How do you grip a protein surface where greasy aromatic rings sit beside small hydroxyl groups and a charged arginine? A binder has to cover the rings without stranding the polar groups that lose their water. That is the problem posed by a mostly helical site on a bacterial HTH arsR-type domain-containing protein.

The target sequence: MKTPKQLERYFKGAANHHRIAILSLVERQNGATVEKIAAVLGANFKTISQHTKVLVQAGLLNKSYRGRQVHHSLSPYGQSFIRFMKTF

The starting binder, a nanobody: QVQLVESGGGVVQAGGSLRLSCAASGSDNFPIFSAWYRQAPGNVRRLVAAIFAPFGLTNYEDSVRGRFTISRDNAENTVSLQMNSLKPEDTAIYYCNVDSVSGSNKGPRESWGQGTQVTVSS

Structure prediction before any mutation:
């Protein structure tokens, strides 16, 4: 699969490279928190938090609560989007 | 279950055109990823074109880029492959492949068509 930054140019405004990287990470690490995602991607926490919120609103991520922590998983739409990304 | 009905295959001369269609049926199935694959004799099945319907995003194998167009018709719940400037090397069985989400919010569920023969004569 191409890198998230390489894939961003093919999507022409449909996705941001942070959002693509988040979806790929959550596929590998189901249940990831914003803190975990930010740490693994080496990215700013507020940036990742904003992108995960957009992905949840778009229906590509689901979230669940465990106490104060928010855990993320791929929705069925998110799983199919990952499959599409793998065609590159 | 999702059932896929492919149509539009046949025999055509080089330089000609064909349009393949794949209709998905099932009372509560919503195709979200669709693709066409092809398999020539003695070769593995390879991707030709893919579409992610929610964003209208497409991808194509390099050898067909600019000649083939994948599209989706939401009203008829079909995915199509317009094939122009056909070459003998496009001869293959073409397979429709779909990921669908059901009304029960389970998914995605992958389905394959039975295949349709495309033969391009020189």
């Amino acid at each position: 699969m191409k890198t998230p930054k390489q894939l961003e140019r093919y999507f022409k405004g449909a996705a941001n490279h942070h959002r693509i990287a988040i979806l790929s990470l959550v596929e590998r690490q189901n249940g990831a928190t914003v803190e975990k995602i930010a740490a693994v991607l080496g990215a700013n926490f507020k940036t990742i938090s904003q992108h995960t919120k957009v992905l949840v609103q778009a229906g590509l991520l689901n979230k669940s609560y465990r106490g104060r922590q928010v855990h993320h998983s791929l929705s069925p739409y998110g799983q199919s989007f990952i499959r599409f990304m793998k065609t590159f | 279950q999702v059932q896929l009905v492919e149509s539009g295959g046949g025999v055509v001369q080089a330089g000609g055109s064909l349009r393949l269609s794949c209709a998905a049926s099932g009372s509560d199935n919503f195709p979200i990823f669709s693709a066409w694959y092809r398999q020539a004799p003695g070769n593995v099945r390879r991707l030709v074109a893919a579409i992610f319907a929610p964003f209208g995003l497409t991808n194509y194998e390099d050898s067909v880029r600019g000649r083939f167009t994948i599209s989706r018709d939401n009203a008829e719940n079909t995915v199509s492959l317009q094939m122009n400037s056909l070459k003998p090397e496009d001869t293959a069985i073409y397979y429709c492949n779909v990921d669908s989400v059901s009304g029960s919010n389970k998914g995605p569920r992958e389905s394959w068509g039975q295949g349709t023969q495309v033969t391009v004569s020189s």

Nothing here has been measured at the bench, and both the structures and the effects on binding are computed. Residues are numbered sequentially along each chain, not by an antibody scheme. Every edit is made to the best nanobody so far, the incumbent.

Q: What happens with alanine in place of Ser34 and tyrosine in place of Phe52?

A: The pair is predicted to boost binding. In CDR2, Tyr52 keeps the old ring's contacts with the target's Ser80, Phe81 and Phe84 and adds a hydrogen bond to the backbone of target Tyr77. Position 34 makes no steady contact either way, while binder Ala50 gains one with target Thr87. The new hydrogen bond is a plausible cause, though the edits are not separated. Both carry forward.

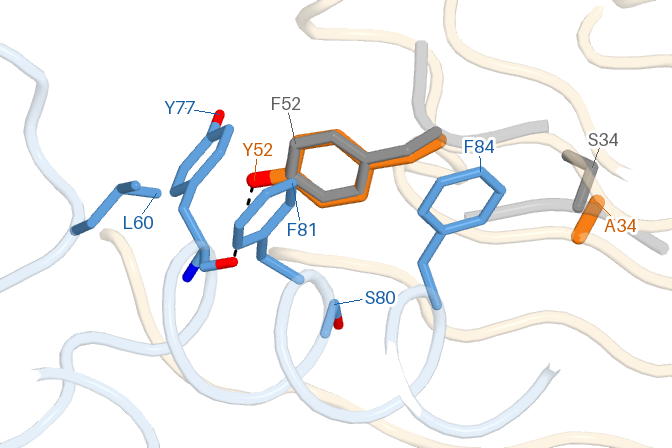
Tyr52 and Ala34 are shown with target Tyr77, Ser80, Phe81 and Phe84, with old side chains gray, new ones orange and target residues blue. Only one of the repeated predictions is pictured each time, with dashes for its possible hydrogen bonds; the text goes by what most predictions agree on, which may be fewer bonds.

Q: What about tyrosine in place of Phe33 and methionine in place of Leu57?

A: The predicted effect is strongly negative. In the incumbent, Phe33 of CDR1 lies against the target's Arg83, Phe84 and Thr87, and Leu57 of CDR2 against its Phe11 and Phe84. The variant cannot be placed reliably, so we can only guess that an added hydroxyl or a more flexible chain disturbs this packing.

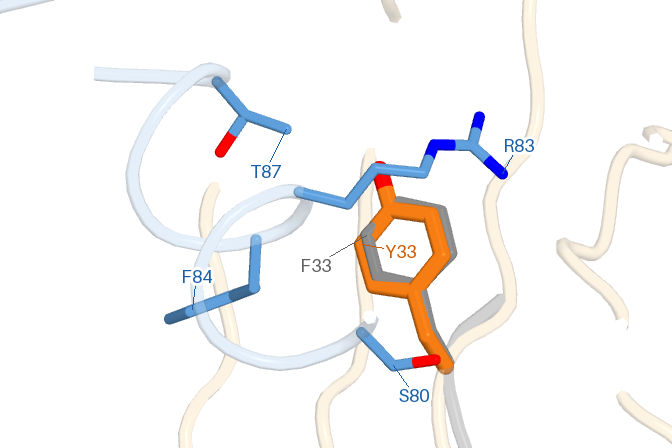
Tyrosine in place of Phe33 is overlaid on the earlier pose, beside target Arg83, Phe84 and Thr87.

Q: How do glutamine in place of Leu57 and tryptophan in place of Asp99 fare?

A: They are expected to reduce affinity sharply, and no trustworthy complex emerges. The incumbent's Asp99, in CDR3, hydrogen-bonds to target Ser80 and forms a salt bridge with target Arg83. Tryptophan trades that charge for bulk, while glutamine brings a polar amide to an aromatic patch. Either could be costly.

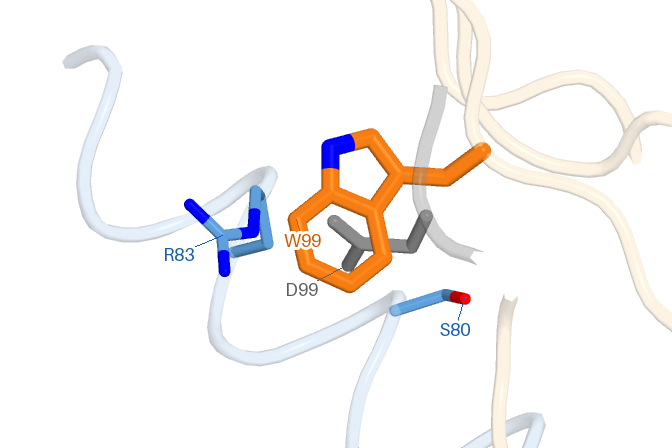
Tryptophan in place of Asp99 appears with target Ser80 and Arg83.

Q: And leucine in place of Phe30, with glycine in place of Pro108?

A: This design is computed to be unfavorable. Leu30 only grazes target Tyr77, where Phe30 has no steady partner. In CDR3, Pro108 rests on the target's Pro76 and Gln79, but glycine keeps just a faint contact with Pro76. Lost packing or a looser loop may be responsible.

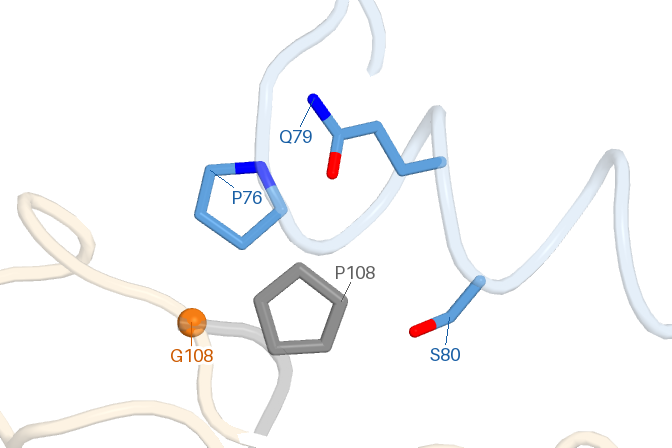
Glycine in place of Pro108 is shown near target Pro76, Gln79 and Ser80.

Q: What comes of lysine in place of Asn59 and proline in place of Gly107?

A: The edits are predicted to destabilize the complex. Asn59, in CDR2, sits against the target's Phe84 and Phe88 and hydrogen-bonds to both the backbone and side chain of its Thr87. Lysine keeps the packing and backbone bond but loses the side-chain bond, and binder Ala50 also parts from Thr87. Position 107 stays peripheral, so the poorer fit around that threonine may matter more.

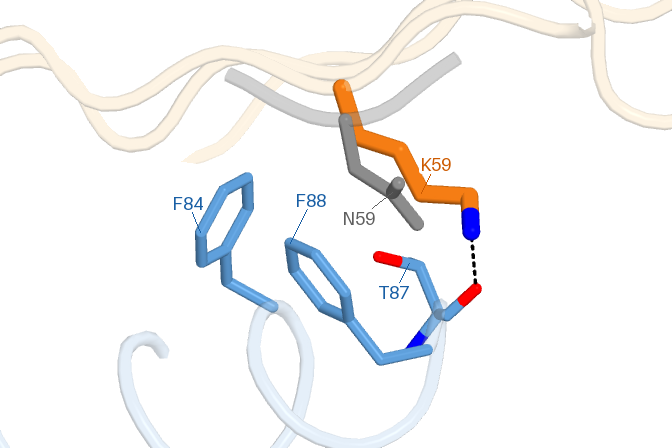
Lysine in place of Asn59 is drawn with target Phe84, Thr87 and Phe88.

Q: What if tyrosine in place of Phe33 comes with glycine in place of Ala50?

A: Binding is predicted to diminish greatly, with no dependable pose. Glycine removes the methyl group that Ala50 sets against target Phe84 and Thr87. Tyr33 now features in two poor designs, which casts suspicion on it without isolating it.

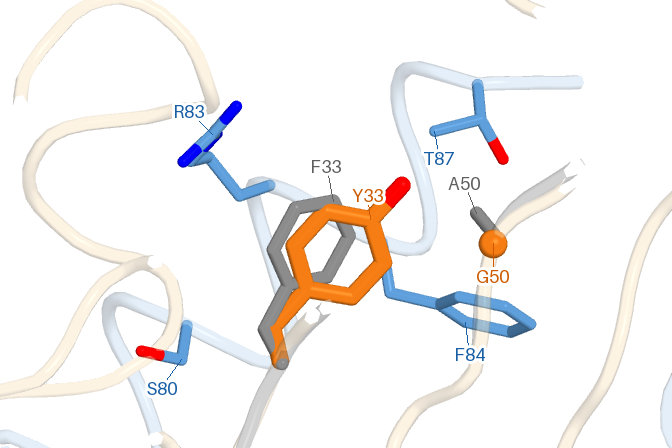
Tyr33 and Gly50 are laid onto the earlier pose, with target Arg83, Phe84 and Thr87.

Q: How about tryptophan in place of Ile51 and glycine in place of Phe55?

A: The combination is computed to be highly unfavorable, and its binding geometry is uncertain. The incumbent's Phe55 covers target Leu60 and Phe81, a hydrophobic patch that glycine has no side chain to fill. Ile51 only brushes target Phe84, so any harm from tryptophan might come through distorting CDR2.

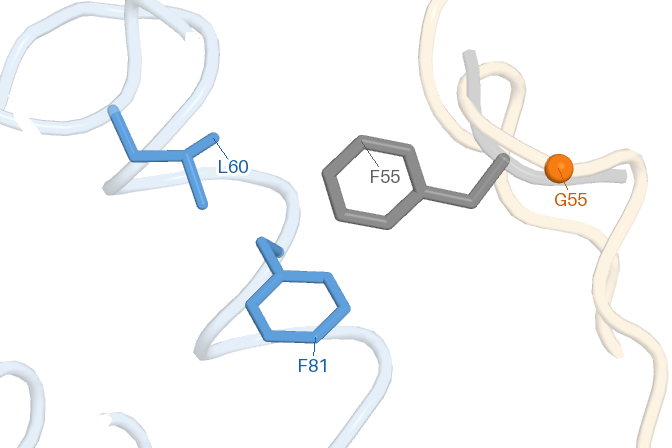
Glycine in place of Phe55 is superimposed on the earlier pose, near target Leu60 and Phe81.

Q: What do arginine in place of Phe30 and valine in place of Pro108 do?

A: The predicted effect is about neutral, and the incumbent stays. Position 30 has no lasting contact before or after. Valine takes over proline's contacts with target Pro76 and Gln79, suggesting that a compact nonpolar side chain can serve here without being a ring.

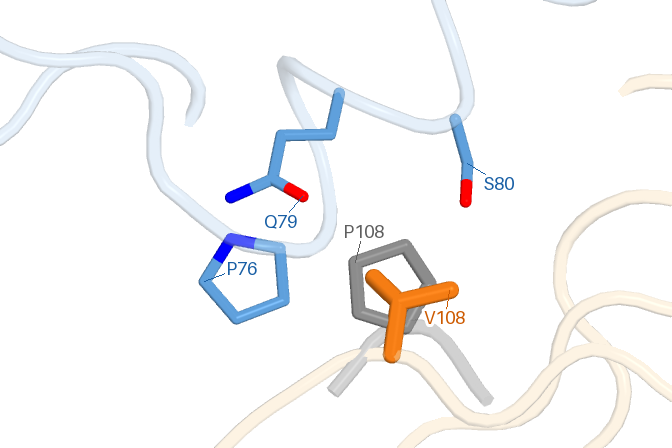
Valine in place of Pro108 appears beside target Pro76, Gln79 and Ser80.

Q: What follows from glutamine in place of Phe33 and aspartate in place of Asn97?

A: They are predicted to destabilize the complex severely. The binder's Asn97 hydrogen-bonds to target Arg83, and aspartate could in principle pair with that charge, but there is no reliable structure to check. Removing the aromatic ring at position 33 may outweigh any such benefit.

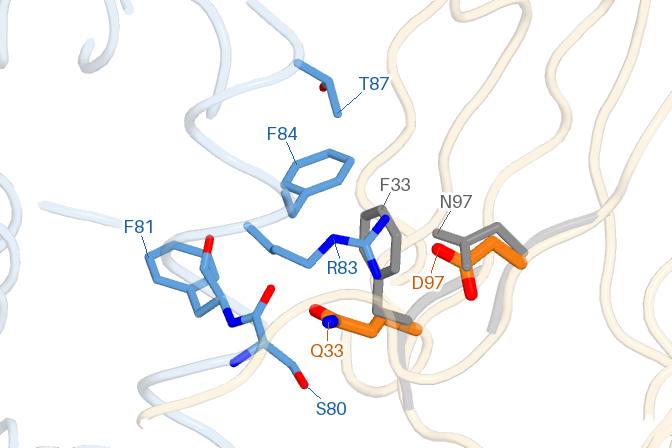
Gln33 and Asp97 are overlaid on the earlier pose, with target Ser80, Arg83, Phe84 and Thr87.

Q: And serine in place of Ile32, with leucine in place of Val101?

A: This pair is expected to reduce affinity substantially. Ile32 leans on target Tyr77 and Ser80; serine still touches the first and hydrogen-bonds to the second. Leu101 keeps valine's contact with target Tyr77 and adds Pro76, while binder Asp99 loses its packing against Ser80. These contacts hardly explain so large a drop, though a hydrogen bond may be poor payment for lost nonpolar surface.

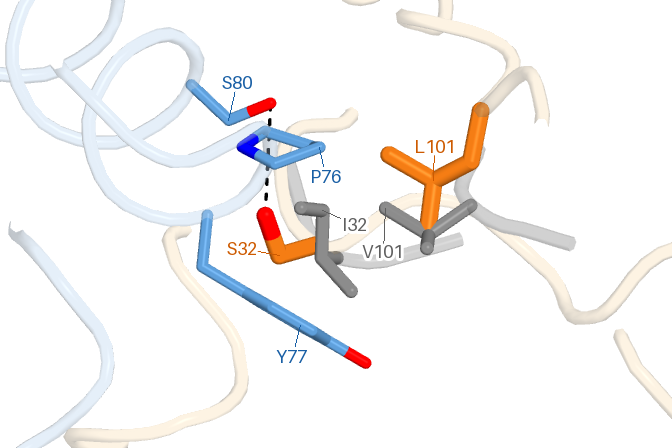
Ser32 and Leu101 are shown with target Pro76, Tyr77 and Ser80.

Q: How does the binder take phenylalanine in place of Asp99 and tyrosine in place of Asn105?

A: The predicted effect is large and negative. Phe99 lies against the target's Gln79, Ser80 and Arg83, but the hydrogen bond and salt bridge are gone. Tyr105 gives up asparagine's slight touch on target Pro76 and Tyr77. Covering polar groups without pairing them is the likelier problem.

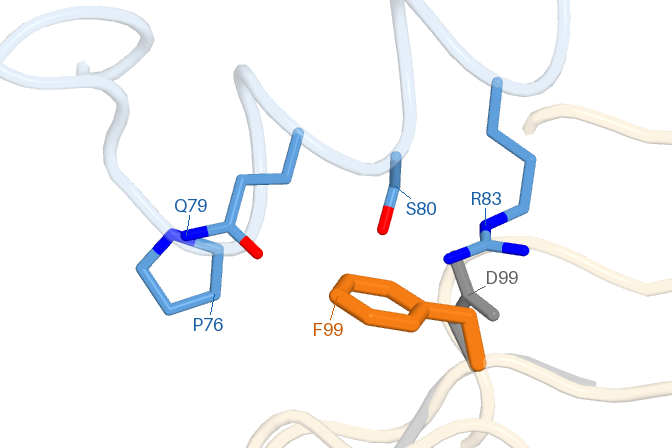
Phenylalanine in place of Asp99 is drawn with target Gln79, Ser80 and Arg83.

Q: What about leucine in place of Asn59 and glycine in place of Pro108?

A: Together they are predicted to diminish binding steeply, leaving no credible pose. Leucine is about the size of asparagine, but its side chain cannot hydrogen-bond to target Thr87. Gly108 appears earlier in a milder setback, hinting that Leu59 adds damage of its own.

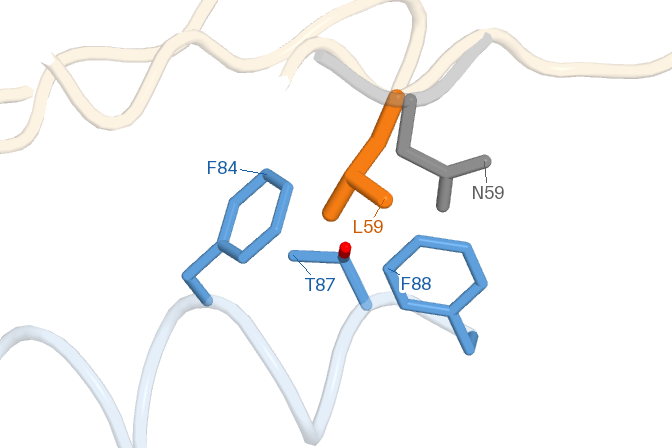
Leucine in place of Asn59 is laid onto the earlier pose, beside target Phe84, Thr87 and Phe88.

Q: What happens with aspartate in place of both Thr58 and Gly107?

A: The result is computed to be very unfavorable. Both original residues merely skim the target, whereas Asp58 forms a salt bridge with its Lys2 and Asp107 a hydrogen bond with its Gln79. The contacts do not explain the outcome; loop strain and the cost of stripping water from carboxylates are possibilities.

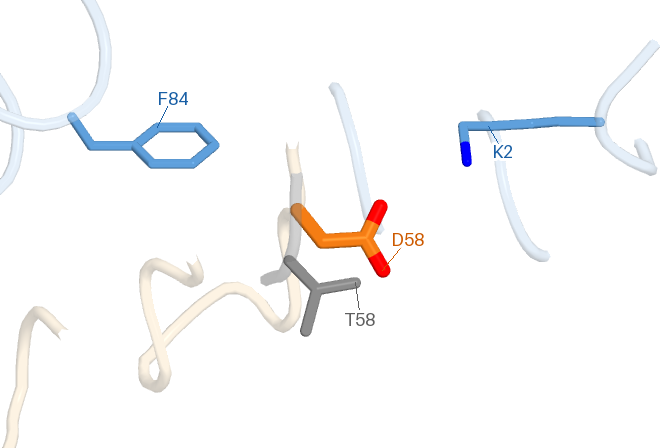
Aspartate in place of Thr58 appears with target Lys2 and Phe84.

Q: How do valine in place of Leu57 and glutamate in place of Asp99 fare?

A: They are expected to reduce affinity greatly. Val57 still meets target Phe11 and Phe84. Glu99 retains the bonds to target Ser80 and Arg83, losing only the packing on Ser80, and binder Tyr37 gains a hydrogen bond to Arg83. So little changes that the cause is unclear, although side-chain length may matter at either position.

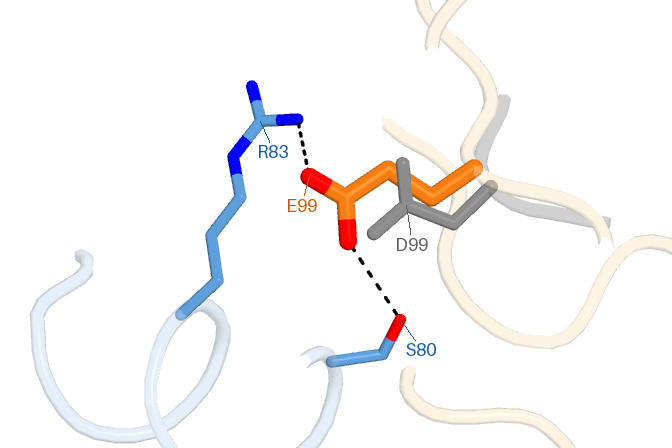
Glutamate in place of Asp99 is shown with target Ser80 and Arg83.

Q: What comes of tyrosine in place of Ile32 and tryptophan in place of Phe33?

A: The design is predicted to destabilize the complex badly and cannot be positioned with confidence. The original pair fits along the target helix from Tyr77 to Thr87, and enlarging both may overcrowd that surface.

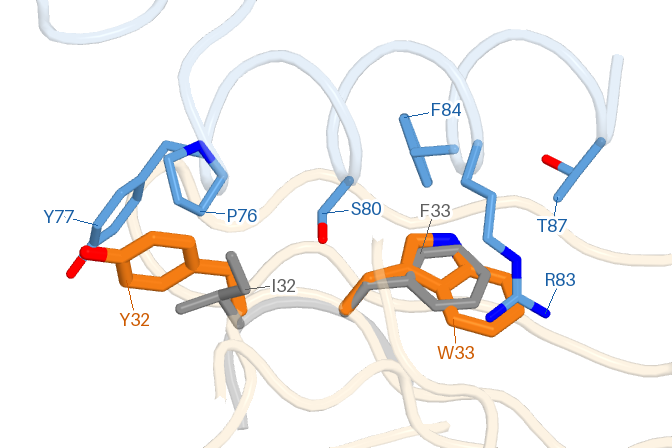
Tyr32 and Trp33 are superimposed on the earlier pose, with target Tyr77, Ser80, Arg83, Phe84 and Thr87.

Q: And arginine in place of Phe30, with isoleucine in place of Glu110?

A: These edits are expected to enhance affinity. Unlike the uninvolved Phe30, Arg30 hydrogen-bonds to target Tyr77. Ile110 trades a salt bridge with target Arg83 for packing against it, perhaps affordable because binder Asp99 still pairs with that charge. The earlier neutral design containing Arg30 hints that Ile110 matters, but the arginine makes no steady contact there, so credit remains uncertain. Both edits join the incumbent.

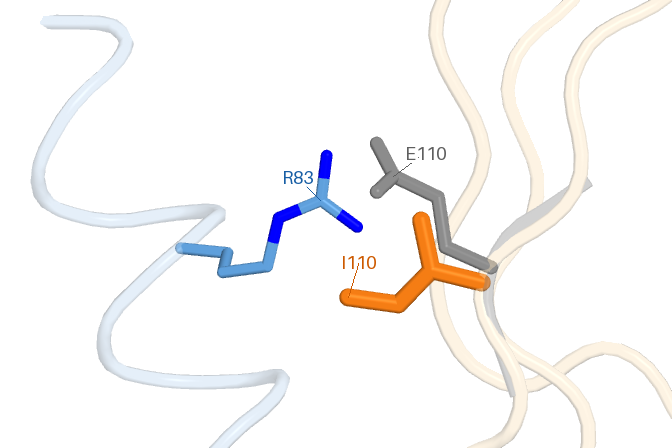
Isoleucine in place of Glu110 is drawn beside target Arg83.

Q: What do tryptophan in place of Phe55 and asparagine in place of Lys106 do?

A: The predicted effect is negative, so neither is kept. Trp55 touches target Leu60 and Phe81 just as phenylalanine does, and Asn106 brushes target Pro76, where lysine has no steady contact. The contacts offer no clear reason, though the larger ring may fit less comfortably.

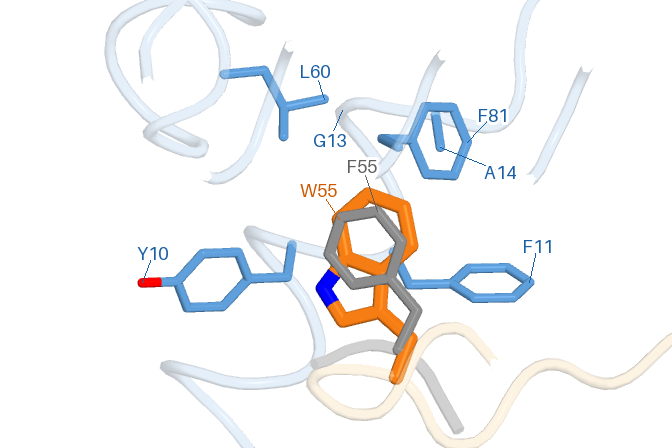
Tryptophan in place of Phe55 is shown with target Phe11, Leu60 and Phe81, with the old binder laid onto the new pose.

The best design overall carries arginine in place of Phe30, alanine in place of Ser34, tyrosine in place of Phe52 and isoleucine in place of Glu110. It is predicted to bind better than the start, with moderate confidence in the modelled interface.

Its sequence: QVQLVESGGGVVQAGGSLRLSCAASGSDNRPIFAAWYRQAPGNVRRLVAAIYAPFGLTNYEDSVRGRFTISRDNAENTVSLQMNSLKPEDTAIYYCNVDSVSGSNKGPRISWGQGTQVTVSS

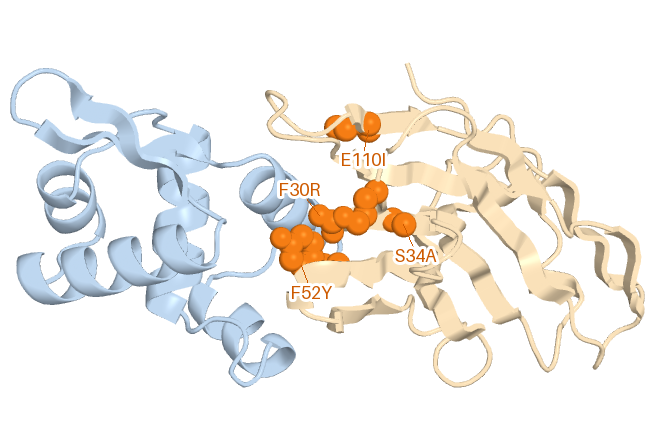
The whole final complex has the target in pale blue and the binder in pale orange, with side chains that differ from the start as orange spheres.

So what does this target want? The predictions favor a close-fitting hydrophobic cover for its Phe11, Leu60, Phe81 and Phe84, supplied by the binder's Phe33, Ala50, Tyr52, Phe55 and Leu57. Alongside, they favor compact nonpolar side chains at binder positions 32, 101 and 108. The preferred polar partners are specific: binder Asn59 for target Thr87, binder Asp99 for target Ser80 and Arg83, and binder Tyr52 and Arg30 for target Tyr77. With the binder's Asp99 and Asn97 attending to the target arginine, position 110 can be nonpolar.

Because the edits come in pairs, lessons about single positions are inferences. Still, the predictions argue against replacing the binder's Phe33, Leu57, Asn59 or Asp99, cutting its packing residues down to glycine, enlarging its interface rings to tryptophan, or adding aspartates at the rim, even when they find new partners.